A minibinder against arsenate reductase: mutations and their predicted effects

The starting design is a helical minibinder of 89 residues, modelled in complex with arsenate reductase.

Target sequence: MKKKVAFVCIHNSCRSQMAEGWAKKLGSDVLDVYSAGTEDYPEVKPGAVQVMEELDISMSEHRPKLLTDIPNELDILITMGCGVECPHVPTKHREDWGLEDPSGGPIEGFRNTRDIIKGKVEDLITRVKRGEL

Starting binder sequence: QQRAYRRFRREFYRFRQELIRRLVRIWRRRYGRRRFDWEDAFEDIKDELDDEEDREVFRQLGSFDDDIDVDIDQFYRVKRKLIRWLDDQ

In silico complex, binder last:
């Protein structure tokens, strides 16, 4: 039975989108993957698209979403950091990954964040497979 | 009029994402070690875009600015040229 996981940041335009991309690529056998933001935003950041495509992870179906666009109950909620006050969503497990937002900076910041997120997603998948989540 | 503008913006963003995806794949295949760079891509493509207005559309696609100032007919002309070029790579 797959675990419902959501990745949340303010705009759902960068960090949470990269996390969704990694989680769908690496963990679709054990995770039902969602992402959302707390504020409306019109598009995924082009820098996030570029750096994920560099690793052959298509972002073409990704779009920013609000918390109201994803399930009301989640097994796992991951916040990306940056001081977001996430509304209370019923969930069995919560984590904050404390990631800096690379937006507005050089493309290398997007690559660094992409790679950090990969490692955190791999660890998350491992914990789910071991029954620890 | 607002509908036409919203449809144009969606198509611009959608094409920008497609362009990024295809250019990155071309770069990775052809150059291996070098990460994708928009200025390098522009230098490779600029001879295909033979007037300055077409080149400006390409610069806006690569600038990632939220403020799009491009004529609709010109966007579609440039899109067709870029797709043809991409298909030949």

The binder lays its first helix along the target helix that carries P46, V49, Q50, E53 and E54. Binder residues Q17, I20, R21 and V24 rest on this surface, and Y13 lies against target E43. Binder R16, R25 and R28 form salt bridges with target E43, E53 and D56, respectively. Outside the first helix, binder R35 reaches target E108 and R111, binder F36 and W38 meet target Q50, and binder F64 covers target P46 and G47.

Nothing here is measured in the laboratory: structures are predicted, and outcomes are judged by a computed score. Each candidate is made from, and compared with, the best design so far, called the template. Mutations always refer to the binder.

(1) I20T/R35G comes out behind the starting design in the prediction. In the first helix, I20 touches target P46, V49 and Q50, whereas the smaller, more polar threonine no longer reaches P46. Glycine at loop position 35 gives up the contacts with target E108 and R111. Binder W38 also loses its hydrogen bond to target Q50, although binder Q17 gains bonds to the target backbone. Either mutation could be responsible.

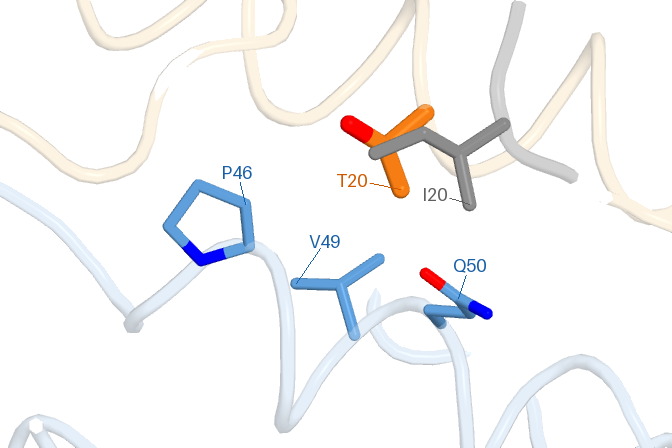
I20T beside target P46, V49 and Q50, with the old side chain in gray, the new one in orange and target residues in blue. Throughout, dashed lines are the polar contacts of just the one model drawn; a bond that most other predictions lack is treated as absent in the text.

(2) R35E is predicted to bind better and becomes the template. The arginine pairs with target E108 but sits near the like charges of target R111 and R114. Glutamate reverses the arrangement, forming a salt bridge with R111 while lying close to E108. The backbone of binder F36 also gains hydrogen bonds to target Q50 and E54. The target's arginines probably dominate this mixed patch, making an acid the better partner.

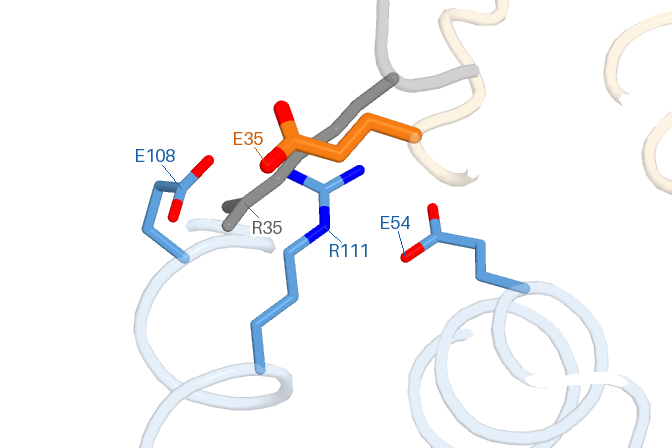
R35E with target E54, E108 and R111.

(3) R16M is predicted to destabilize the complex. Methionine preserves this first-helix position's packing against target P46 but cannot replace the salt bridge to target E43. Arginine therefore seems to contribute through its charged tip as well as its aliphatic stem.

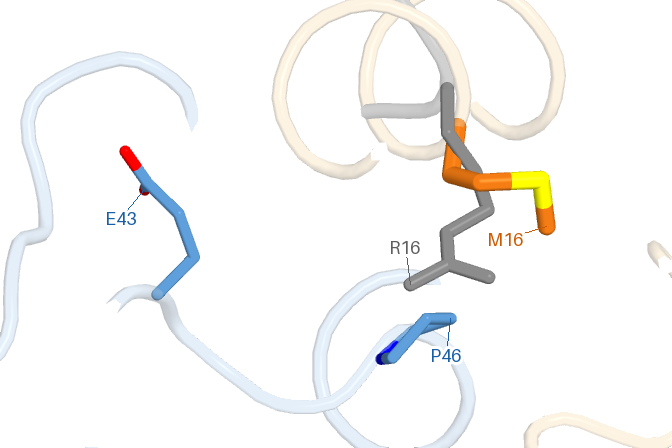
R16M next to target E43 and P46.

(4) R21A/V24F falls far behind in the prediction. In the template's first helix, R21 lies against target E53 and S60, and V24 against target E53 and E54. The candidate cannot be placed reliably on the target, so its contacts are unknown. Alanine may remove useful packing, and phenylalanine may be too bulky for the valine's site, but these effects cannot be separated.

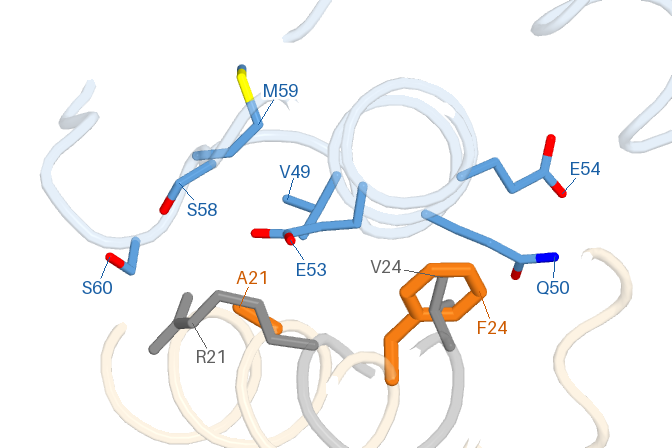
R21A/V24F with nearby target residues, including Q50, E53, E54 and S60.

(5) F64D is inferior to the template by the score. The loop phenylalanine covers target P46 and G47, a surface with no charged side chain that suits a flat, nonpolar ring. Aspartate leaves it and hydrogen bonds to the backbone of target G104, while binder D66 comes against target Y41. These new contacts apparently do not repay the lost packing.

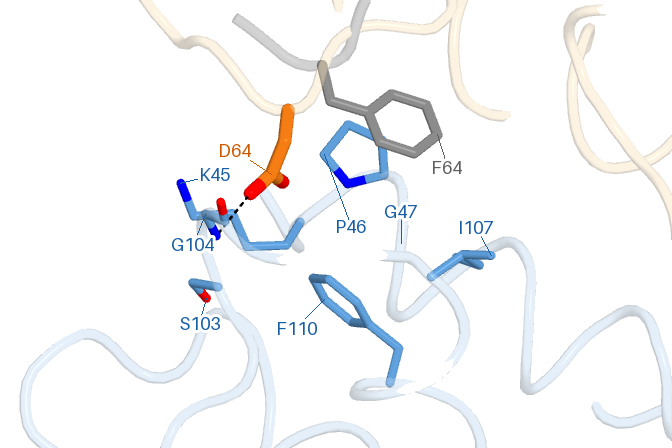
F64D among target residues including K45, P46, G47 and G104.

(6) R16H/V24D is predicted to be very harmful. No dependable binding geometry emerges. Histidine is shorter than arginine and mostly neutral, so it is unlikely to preserve the salt bridge to target E43. Aspartate puts a negative charge where valine meets target E53 and E54. Both are plausible causes.

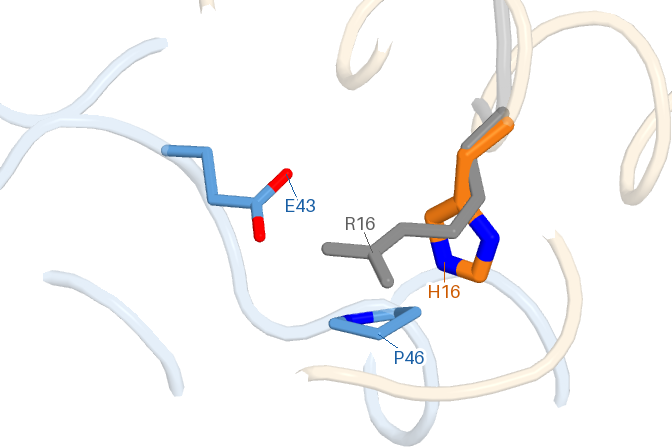
R16H near target E43 and P46, with the variant laid onto the template's pose.

(7) V24K is predicted to bind far worse, and the binder's position on the target is again uncertain. Lysine might seem a natural partner for target E53 and E54, but the valine it replaces packs directly against them. A long, charged side chain may lack the room or the access to water that it needs there. A preference for a compact, nonpolar residue would also fit candidates 4 and 6.

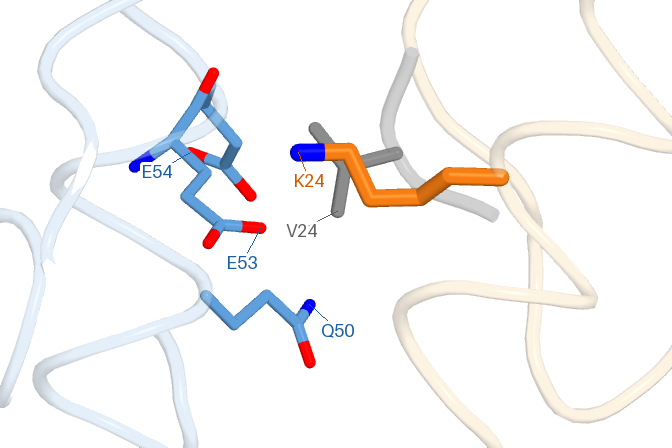
V24K with target Q50, E53 and E54.

(8) R16E/F64L comes out behind in the prediction. Glutamate at position 16 still touches target P46 but, like methionine, forms no salt bridge with target E43. Leucine at position 64 moves off target P46 and G47 and settles against target P106, I107 and F110, so hydrophobic character does not guarantee the same contact. Each mutation's share of the loss is unknown.

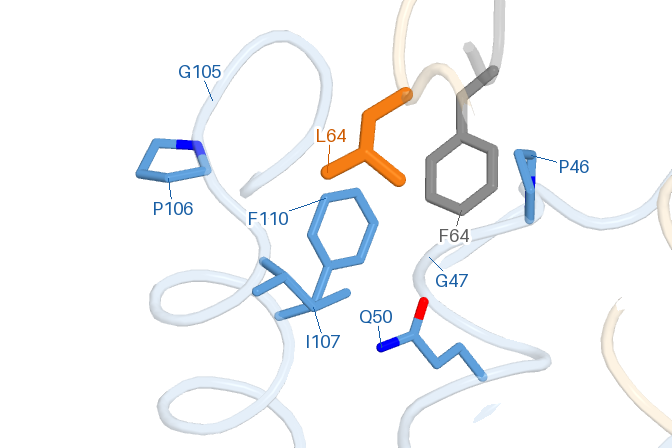
F64L with target residues including P46, G47, P106, I107 and F110.

(9) R34Q is predicted to be harmless but brings no clear gain, and the template keeps R34. Arginine and glutamine alike only graze target E54 and L55 from this loop position. Binder F36 picks up packing against target E54 without evident benefit. The side chain at position 34 appears to be peripheral.

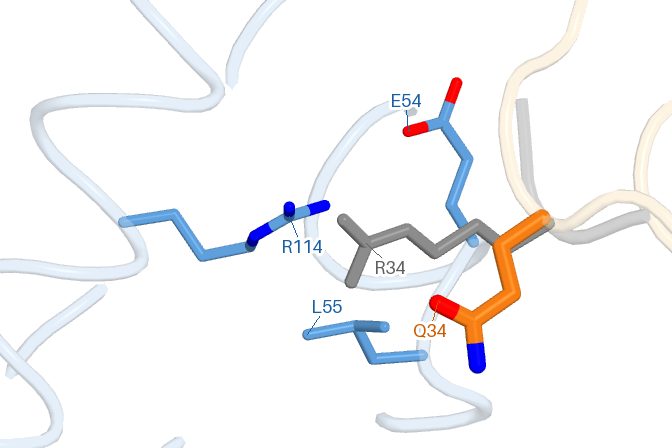
R34Q near target E54, L55 and R114.

(10) E35Y is predicted to destabilize the complex. Tyrosine lies against target E54 and R111 but lacks the charge to form a salt bridge with the latter. The backbone of binder F36 also loses its hydrogen bond to target E54. Together with candidate 2, this suggests that charge pairing with R111, and perhaps the loop geometry that accompanies it, is worth more than added aromatic surface.

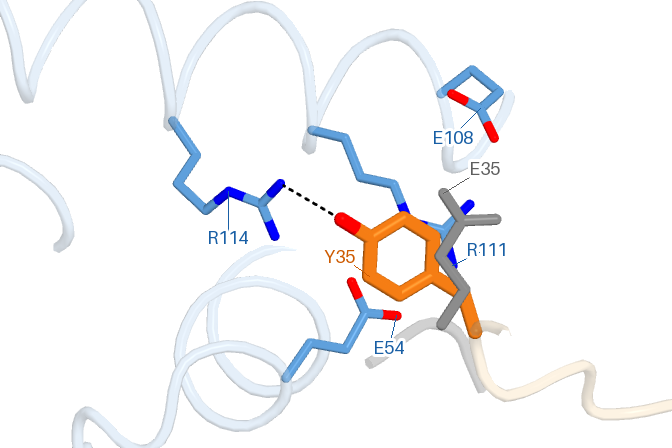
E35Y with target E54, E108, R111 and R114.

(11) R34T/F36R is far inferior by the score. Threonine at position 34 stays at the fringe of the interface. Arginine at position 36 keeps a backbone hydrogen bond to target Q50 but loses the ring's packing on that residue and the backbone bonds to target E54 and R111. Binder I20 also parts from target V49, and binder W38 no longer bonds to Q50. The contacts cast more suspicion on F36R, although it is not tested alone.

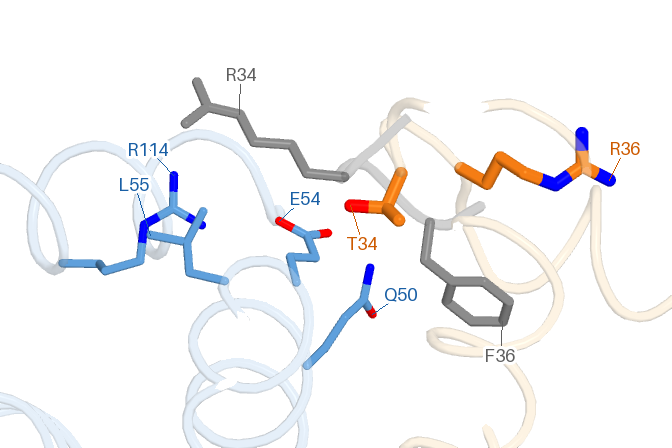
R34T/F36R with target Q50, E54, L55 and R114.

(12) R28K leaves predicted binding about the same and is not carried forward. From the first helix, lysine reproduces both the salt bridge to target D56 and the hydrogen bond to the backbone of target E53, losing only the packing against D56. Either long, positively charged side chain seems adequate.

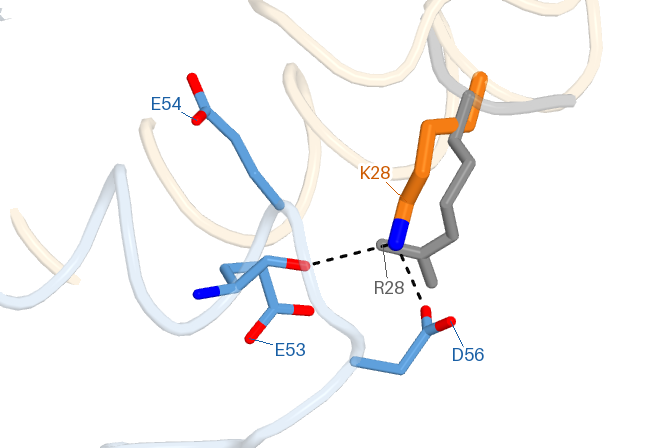
R28K beside target E53, E54 and D56.

(13) Q17H comes out ahead in the prediction and joins R35E in the template. Glutamine at this first-helix position hydrogen bonds to the backbone of target V44 and touches target V49. Histidine retains both interactions and also packs against V44. Its ring plausibly helps by offering a flat surface while still supplying a hydrogen-bonding group.

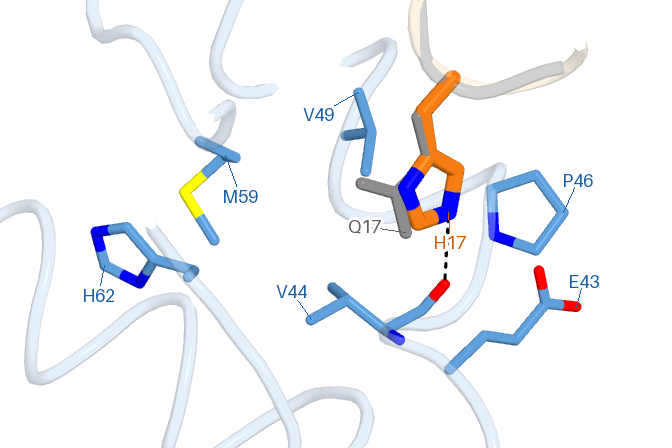
Q17H among target residues including V44, V49, M59 and H62.

(14) R28F is predicted to be harmful. The salt bridge and packing with target D56 disappear, and the ring finds no lasting partner. Binder R34, E35 and F64 gain some packing, but binder H17 loses its packing on target V44 and binder F36 its backbone bond to target E54. Since lysine is tolerated, positive charge is the likely requirement at position 28.

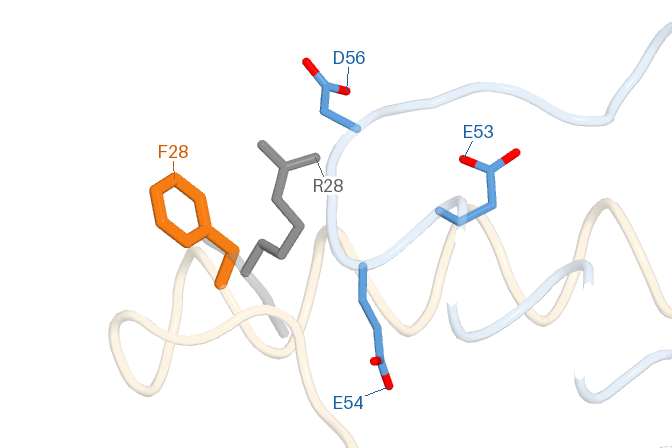
R28F beside target E53, E54 and D56.

(15) A4E/R21Y is superior by the score, and both mutations enter the template. Position 4, early in the first helix, has no persistent target contact before or after. Tyrosine at position 21 keeps the packing against target E53 and also reaches target S60. Binder V24 adds contact with target Q50. Binder H17 leaves target V49 and trades its backbone partner, target V44, for M59 and S60. The contacts point toward R21Y, but an indirect contribution from A4E cannot be excluded.

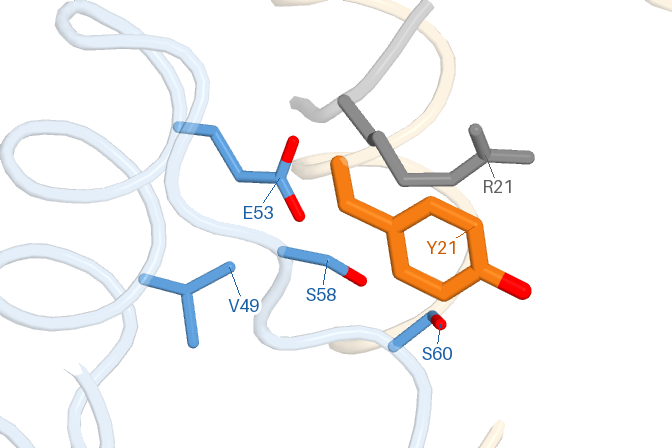
R21Y with target V49, E53, S58 and S60.

(16) F64D/D88R comes out about level in the prediction, and the template is unchanged. Aspartate replaces the ring's packing on target P46 and G47 with only glancing contacts there and at target K45, G104 and F110. Position 88, in the fourth helix, does not engage the target as either residue, while binder H17 gains packing against target S60. The contacts do not explain why losing the ring is tolerated here.

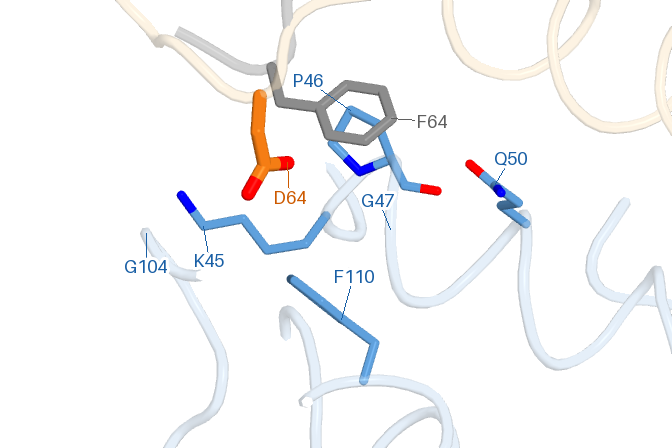
F64D with target K45, P46, G47, Q50, G104 and F110.

(17) F36I/F64Y is predicted to destabilize the complex severely, leaving no trustworthy placement of the binder. In the template, F36 rests on target Q50 while its backbone bonds to target Q50 and E54, and F64 covers target P46 and G47. The branched isoleucine may distort the first loop, and the tyrosine hydroxyl may fit poorly at the other site. Neither mutation can be blamed individually.

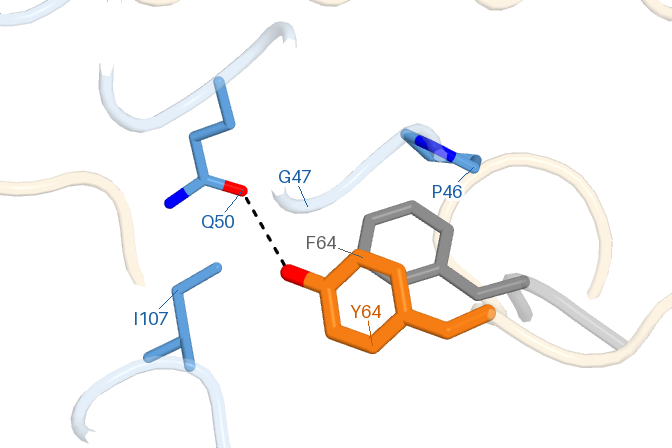
F64Y near target P46, G47, Q50 and I107.

(18) F64D, now made alone on the current template, is predicted to bind far worse. The aspartate gives up target P46 and G47 for a salt bridge and a backbone hydrogen bond with target K45, plus a bond to the backbone of target G104. Binder H17 shifts from target M59 and S60 toward E43, V44 and V49, and binder Y21 loses target S60. As in candidate 5, polar contacts seem a poor exchange for the ring. Candidate 16 differs only by D88R, and no direct contact at that position accounts for its milder outcome.

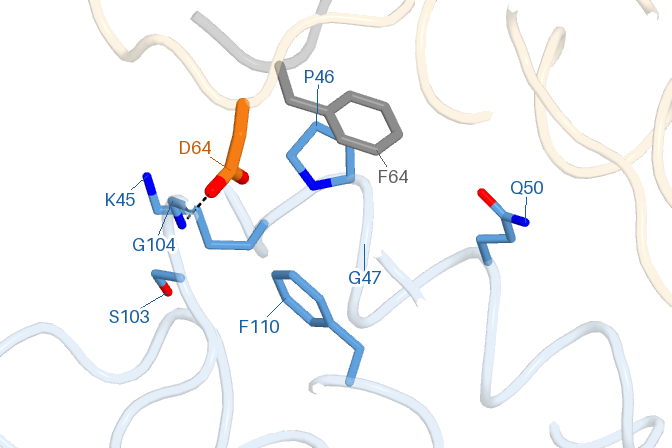
F64D among target residues including K45, P46, G47, S103 and G104.

The best design overall is candidate 15, which carries A4E/Q17H/R21Y/R35E relative to the start. It is predicted to bind far better than the starting design, and its interface is modelled with confidence.

Final binder sequence: QQREYRRFRREFYRFRHELIYRLVRIWRRRYGRREFDWEDAFEDIKDELDDEEDREVFRQLGSFDDDIDVDIDQFYRVKRKLIRWLDDQ

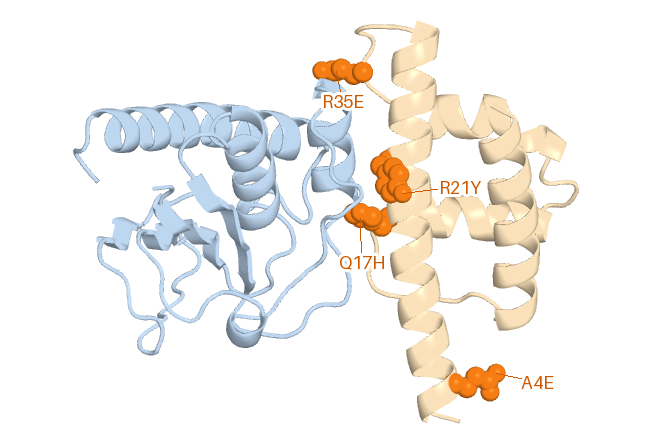
The whole final complex, with the target in pale blue, the binder in pale orange and side chains that differ from the start as orange spheres.

Against this target, the predictions favor a binder helix with a compact, nonpolar center, I20 and V24, lying on the target stretch from P46 to E54. Positive side chains flank that center: R16 for target E43, and arginine or lysine at position 28 for target D56. Binder R25 pairs with target E53 and binder Y13 rests on target P42 and E43, although neither is varied. Rings with a polar group are favored on the same helix, namely histidine at position 17 and, less certainly because it arrives with A4E, tyrosine at position 21.

In the binder's loops, the predictions favor an acid at position 35 facing target R111, phenylalanine at position 36 on target Q50, and phenylalanine at position 64 over target P46 and G47, while position 34 accepts glutamine. They argue against placing a charge at position 24, removing the positive charge at 16 or 28, or replacing the acid at 35. Aspartate at 64 is also disfavored, being tolerated only alongside D88R. On the weaker evidence of paired mutations, they also discourage a smaller polar residue at 20, a bulky one at 24, and loss of the ring at 36.